Mutating a nanobody against a nuclease from Clostridia

The target was a nuclease from Clostridia.

Target sequence: MKDIPLESNIQKDILKYLKSRNDCWFFKAHSGSSYSSKGTPDIIGHYRGLFVGFEVKRPKVGVLSDLQANTIRKINTTGGRAYIVTSVEEVKEILENVG

Starting nanobody: EVQLQASGGGLVQAGGSLRLSCAASGRTFPINAMAWFRQAPGKEREFVTAIRAIRSRTSYTDSVKGRFTISRDNAKNTVYLEMNSLKPEDTAVYYCATSVVVGDNLKLLEGDVDYWGQGTQVTVSS

Predicted structure:
């Protein structure tokens, strides 16, 4: 039986992939303090000048909070891009289709 | 804003088939899911099916599984609903819908929908 990967491992794989590219810059958004913007996607940066955020969830078991959903909606309706992803493969597909 | 144009409805006899189309235009990205809902006369609008933009995962309400197929044409920004083995209880106005916030769970509620199309009438006669 395959184990569902931990969210942190998925994030690590996504960041490794993004760092291997020459057309983007991303970092892991840390929110370990009360000063941080709540609901910020786990990984944020730019792809060819466009603001992009990735909210990382474990496949099948990951849960999206209302705060995360509202933040993603606001980014997407104001000119940015925010996506919910469960794997590096989804990130690859997104970047191939972002336009 | 996103504009959705649904088409392909009509009158068909029970057992027949129809293909609905929903074309998305405007500032349409990132759309994480496109979905079909339907509303029969005197009933609440209900979820029918959805397709995730990424990796094309799908989900269906139980009453249409095996009869309806949702698909997506990325080149045309269009989602299709192939409806086979139609029954009189499938009679409804069918609405395409989008959500910009959908994770791995593709079972949408009305509150999850960000943009609605105008709907297209499907009538199945016995």
């Amino acid at each position: 039986m395959k184990d569902i990967p931990l969210e942190s491992n998925i994030q690590k794989d996504i960041l490794k992939y993004l760092k291997s590219r020459n057309d983007c810059w991303f970092f892991k958004a840390h929110s370990g303090s009360s000063y941080s913007s709540k609901g910020t996607p786990d990984i944020i940066g730019h792809y060819r000048g466009l603001f992009v955020g990735f909210e990382v969830k474990r496949p099948k078991v990951g849960v999206l909070s209302d705060l995360q959903a509202n933040t993603i909606r606001k980014i997407n309706t104001t000119g940015g891009r925010a996506y919910i992803v469960t794997s590096v493969e989804e990130v690859k597909e997104i970047l191939e289709n972002v336009g | 804003e996103v504009q959705l144009q649904a088409s392909g409805g009509g009158l068909v006899q029970a057992g027949g088939s129809l293909r609905l189309s929903c074309a998305a235009s405007g500032r349409t990205f990132p759309i994480n899911a496109m979905a079909w809902f339907r509303q029969a006369p005197g009933k609440e609008r209900e979820f029918v099916t959805a397709i995730r933009a990424i990796r094309s995962r799908t989900s269906y309400t139980d009453s249409v599984k095996g009869r309806f197929t949702i698909s997506r044409d990325n080149a045309k920004n269009t989602v299709y609903l192939e409806m086979n083995s139609l029954k009189p209880e499938d009679t409804a106005v069918y609405y395409c819908a989008t959500s910009v916030v959908v994770g791995d769970n593709l079972k949408l509620l009305e509150g999850d929908v960000d943009y609605w199309g105008q709907g297209t009438q499907v009538t199945v006669s016995s």

All structures and binding effects described here came from computational prediction, not from laboratory measurement.

1. The first variant was R52N+S99R+D104N (numbered sequentially along the nanobody); predicted target binding diminished. It removed a positive charge from CDR2 and made CDR3 more positive. Neither it nor the starting design could be placed reliably on the target, so contacts offered no explanation, and the start remained the incumbent.

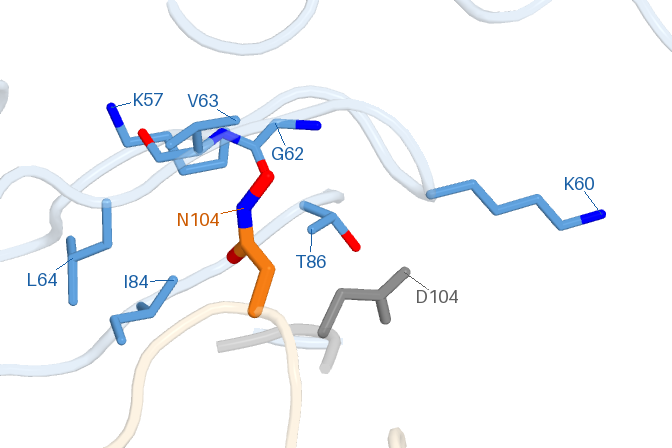
D104N beside target K57, K60, G62, L64 and T86, with the old side chain in gray, the new one in orange and target residues in blue. Throughout, dashed lines are the polar contacts of just the one model drawn; the description keeps to bonds found in a majority of the models.

2. With R52E+I54W introduced, predicted affinity fell. Reversing a charge and adding a bulky aromatic ring in CDR2 left the binding mode unresolved, and both mutations were dropped.

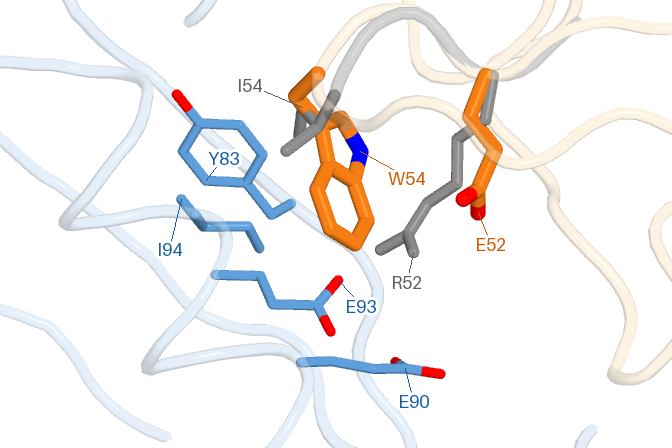
R52E+I54W near target Y83, E90, E93 and I94, with the old binder overlaid on the new pose.

3. Applied to the incumbent, D114Q was predicted to disfavor binding. A CDR3 carboxylate became a longer, neutral amide. The charge may have been useful, but there was no trustworthy complex in which to identify a partner.

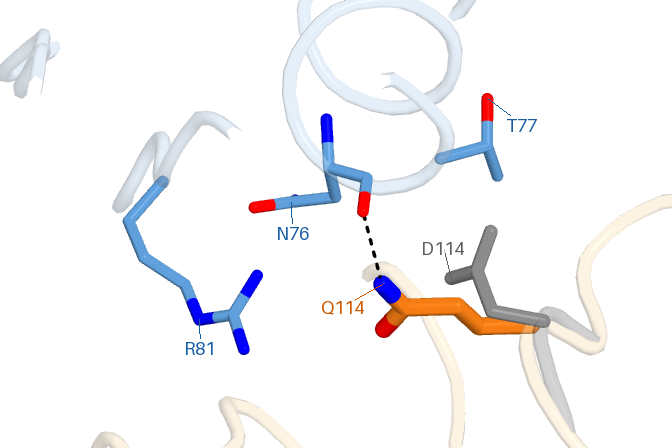
D114Q near target N76, T77 and R81, with the old binder overlaid on the new pose.

4. Next came I54T+Y115A; modelled binding weakened. The pair made CDR2 more polar and stripped an aromatic ring from the end of CDR3. Placement stayed uncertain, and neither mutation was kept.

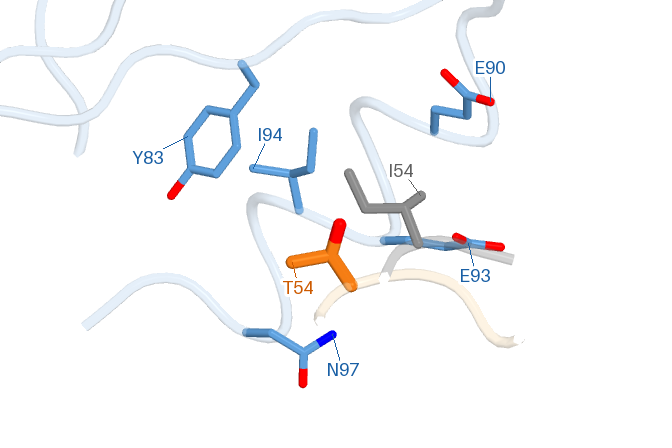
I54T beside target Y83, E90, E93, I94 and N97.

5. With P30G introduced, computed affinity held about steady. Glycine allows CDR1 more backbone freedom than proline, but it found no consistent partner on the target. The starting design stayed the incumbent.

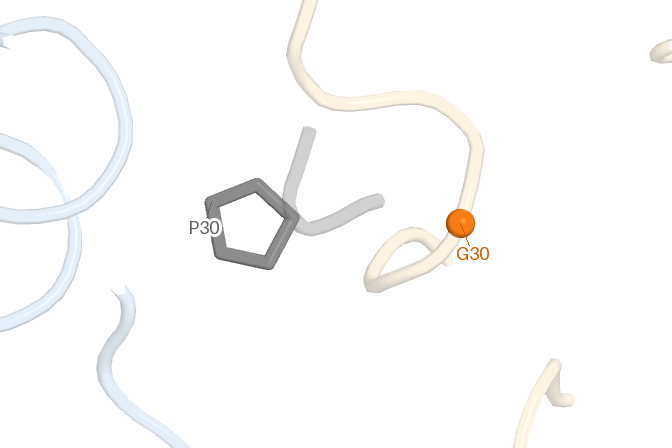
P30G with the old binder overlaid on the new pose and no target residue near enough to draw.

6. R52Y+I54H was predicted to work against binding. Two polar aromatic side chains replaced a charged and an aliphatic one in CDR2. No dependable binding mode emerged to explain the loss, and the pair was discarded.

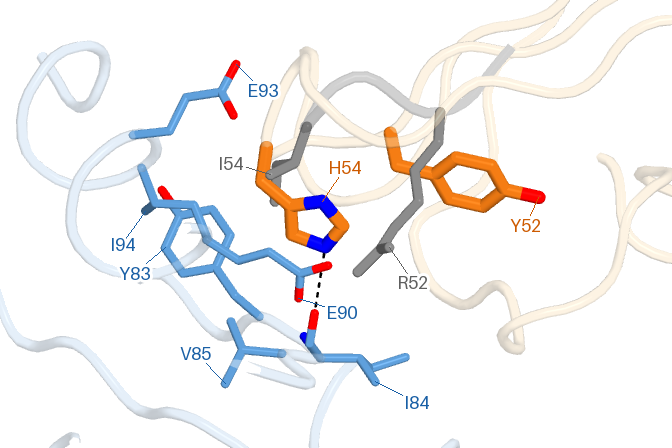
R52Y+I54H beside target Y83, I84, V85, E90, E93 and I94.

7. The next variant carried F29M+P30L; expected binding declined. These mutations kept this stretch of CDR1 hydrophobic while removing both rings. The complex was still too uncertain to interpret, and the incumbent stood.

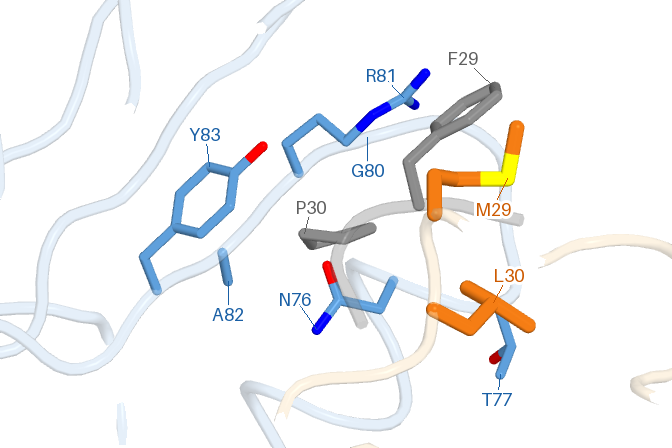
F29M+P30L beside target N76, T77, R81, A82 and Y83.

8. With F29G+A53L+V101A introduced, predicted affinity rose, giving a new incumbent with a defined interface. In CDR3, A101 nestled against target helix residues A69, I72 and R73. G29 in CDR1 grazed target R81, while L53 in CDR2 made no lasting contact. Smaller side chains at 29 and 101 plausibly let the loops approach the target, although no single mutation could be credited.

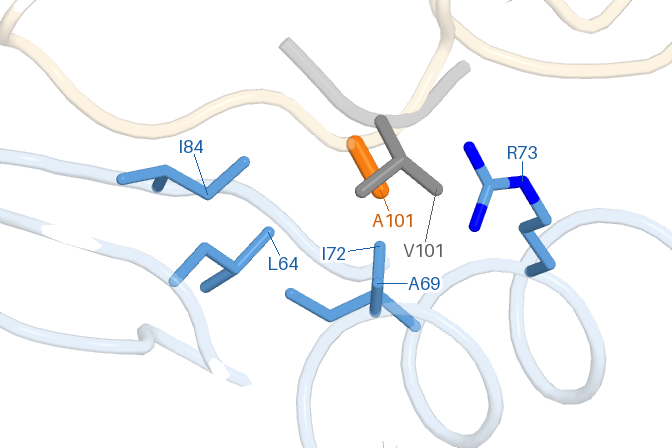
V101A beside target L64, A69, I72, R73 and I84.

9. Applied to that incumbent, V100I+G103A was predicted to favor binding, and both CDR3 mutations were carried forward. V100 had leaned only on target R73, whereas the longer isoleucine also reached I72 and N76. A103, like the glycine before it, just brushed target G62 and L64. The backbones of binder P30 and A101 gained hydrogen bonds to target N76 and R73, respectively, while binder D104 lost its backbone bond to target G62. A closer fit along the helix may have outweighed that loss.

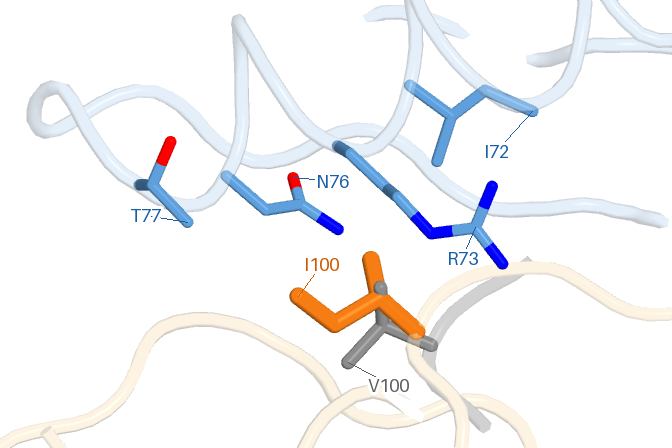
V100I beside target I72, R73, N76 and T77.

10. Then came N32S+R57Y+I100Y; modelled binding diminished, and the variant was dropped. S32 gave up a faint CDR1 contact with target I84, and position 57 in CDR2 remained unengaged. Y100 lay against target R73, N76 and T77, losing the isoleucine's contact with I72. The backbone hydrogen bonds from binder P30 and A101 also vanished, so the large ring may have disturbed the fit on the helix.

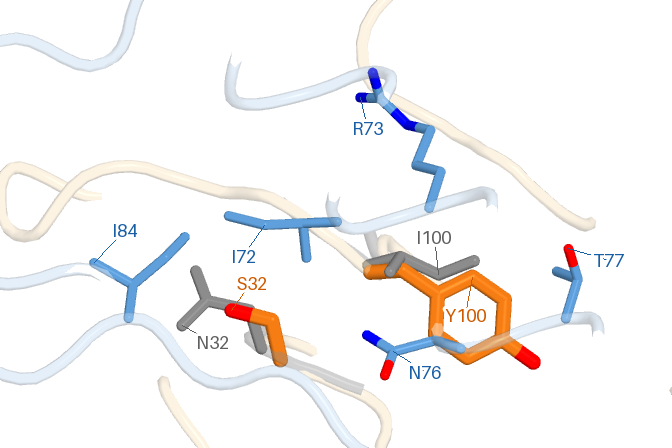
N32S+I100Y beside target I72, R73, N76, T77 and I84.

11. With P30I+N32Q+D104Y+G111S introduced, computed affinity increased, and this became the incumbent. Q32, one methylene longer than the asparagine that had skimmed target I84, hydrogen-bonded to the backbone of target A82 and rested against Y83. I30 kept the proline's packing with target N76 and R81, but not its Y83 contact or its hydrogen bond. Y104 lay on target P59 and K60, replacing the aspartate's bond to the K60 backbone and contact with T86. Position 111 still only grazed target R73. Elsewhere, binder R27 bonded to the backbone of target T77, and binder I54 and R55 engaged target E93. Binder I100 lost packing with target I72 and N76, and binder A101 its bond to target R73. The broader involvement of CDR1 and CDR2 probably compensated.

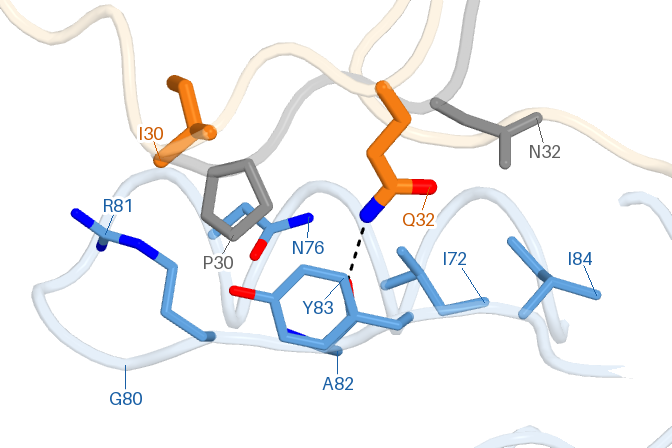
P30I+N32Q beside target I72, N76, R81, A82, Y83 and I84.

12. Applied alone, R55G was predicted to disfavor binding and was not kept. The backbone hydrogen bond to target E93 survived, but the arginine's packing against target E90 disappeared. Binder I54 gained contact with target Y83, binder A103 lost its packing with target L64, and binder R27 came near the similarly charged target R81. A long, positive side chain seemed better suited than glycine to the acidic helix facing CDR2.

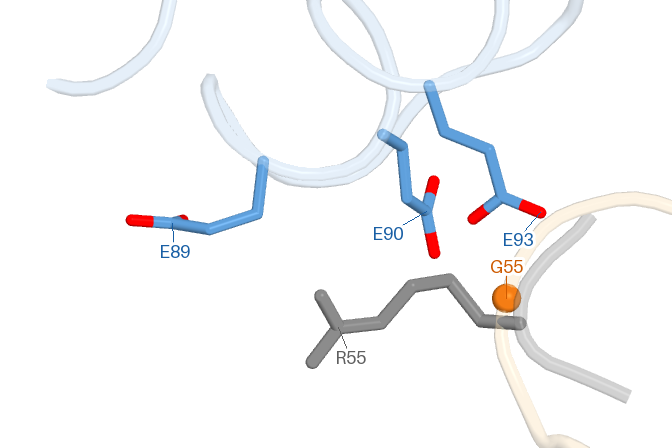
R55G beside target E89, E90 and E93.

13. Next was the reversion A103G; predicted binding improved, making it the incumbent. Alanine had rested on target L64, whereas glycine only skimmed L64 and I84, and binder Q32 lost its packing with target Y83. These thinner contacts did not explain the gain, though CDR3 may have benefited from glycine's backbone freedom. Evidently a mutation adopted as part of a pair can be worth retesting alone.

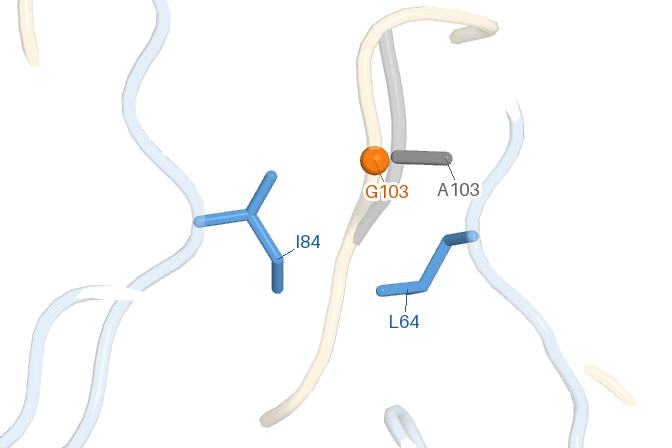
A103G beside target L64 and I84.

14. With I54V+R55G introduced, expected affinity dropped, and the incumbent stayed. Valine touched the same target residues as isoleucine: E90, E93 and I94. G55 kept the backbone bond to target E93 but lost the arginine's packing against both glutamates. The variant did gain a salt bridge from binder framework residue R72 to target E93, and binder Q32 regained target Y83. Given its earlier result alone, R55G was the likelier cause of the decline.

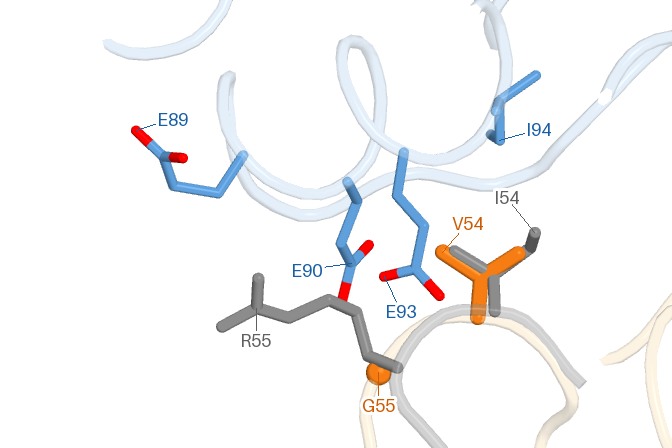
I54V+R55G beside target E89, E90, E93 and I94.

15. Applied to the incumbent, R27K+R52P+S111R was predicted to disfavor binding strongly and was rejected. R52 had formed a salt bridge with target E90 and a hydrogen bond to the backbone of target I84; proline, with neither a charge nor a donor, made neither. R27 had bonded to the backbones of target N76 and T77, whereas lysine, lacking the forked guanidinium group, held only T77. R111 lost the serine's glancing contact with target R73. Losing R52 looked the most costly, but that mutation was not isolated.

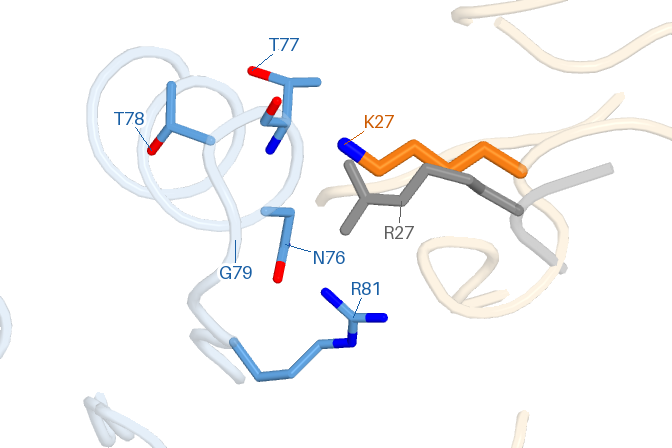
R27K beside target N76, T77, T78, G79 and R81.

16. The next variant was R27T+I54T+I100L+Y104G; modelled binding diminished sharply, and none of it was kept. The short T27 lost the arginine's bonds to target N76 and T77. L100 only brushed the helix, where isoleucine had contacted target R73 and made a backbone bond to N76. T54 added a hydrogen bond to target E90 but lost contact with E93. G104 traded ring packing against target P59 and K60 for backbone bonds with K60 and G62. These new bonds, and extra contacts from binder Q32 and R52, apparently could not offset the losses across all three loops.

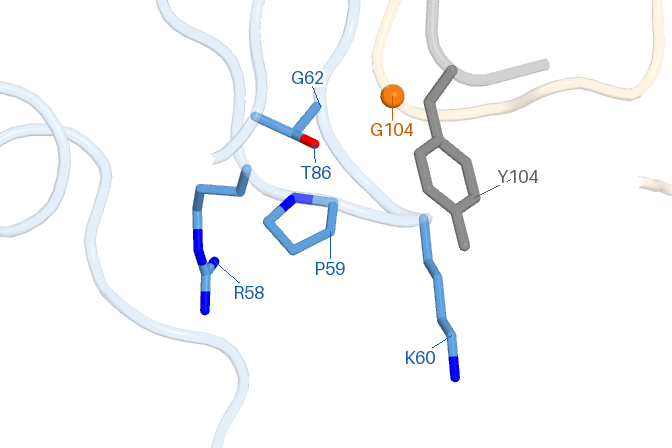
Y104G beside target R58, P59, K60, G62 and T86.

17. With L106P introduced, predicted affinity rose, and the variant became the incumbent. Neither leucine nor proline at this CDR3 position contacted the target consistently. However, binder Y104 now also reached target T86, and binder R57 formed a salt bridge with target E90. The effect was presumably indirect, with proline restricting the loop to a shape that suited the interface.

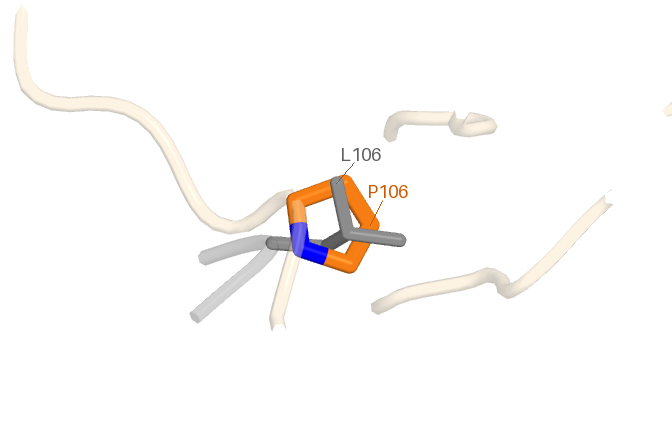
L106P, with no target residue near enough to draw.

18. Applied to that incumbent, D114K was predicted to disfavor binding heavily and was discarded. In CDR3, D114 had lain against target R73 and formed a salt bridge with it. With lysine there, the nanobody could no longer be placed reliably. Turning an attraction into a repulsion was the likely reason, and the earlier decline with neutral D114Q also fitted a need for negative charge.

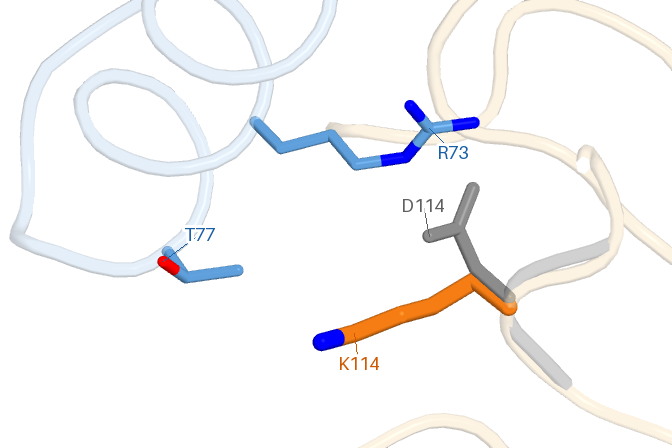
D114K near target R73 and T77, with the variant overlaid on the earlier design's pose.

The best design overall was variant 17, carrying F29G+P30I+N32Q+A53L+V100I+V101A+D104Y+L106P+G111S. It was predicted to bind far better than the start, with a confidently modelled interface.

Final nanobody: EVQLQASGGGLVQAGGSLRLSCAASGRTGIIQAMAWFRQAPGKEREFVTAIRLIRSRTSYTDSVKGRFTISRDNAKNTVYLEMNSLKPEDTAVYYCATSIAVGYNPKLLESDVDYWGQGTQVTVSS

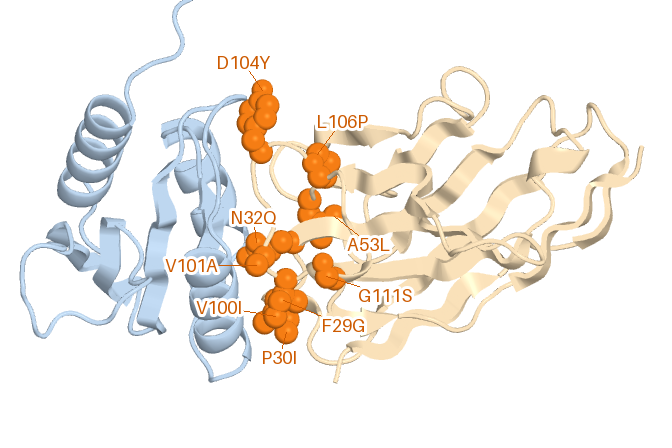
The final complex, with the target in pale blue, the binder in pale orange and side chains that differ from the start as orange spheres.

For this target, the predictions favored matching charge patch by patch. Target E90 and E93 suited the CDR2 arginines R52, R55 and R57, with hydrophobic I54 lying against those glutamates and target I94. The target helix around R73 suited an acid at binder position 114, a small alanine at 101 and an isoleucine at 100. Exposed target backbone at N76, T77 and A82 was met by long hydrogen-bond donors, binder R27 and Q32, while binder G29 and I30 engaged target R81. In CDR3, aromatic Y104 covered target P59, K60 and T86, with glycine preferred at 103 and proline at 106.

The clearest things to avoid, judging by single mutations, were removing or reversing the charge of binder D114 and cutting R55 to glycine. The predictions also disfavored every variant that replaced binder R27, R52 or I54, or put tyrosine or leucine at 100, although those changes were only tested alongside others.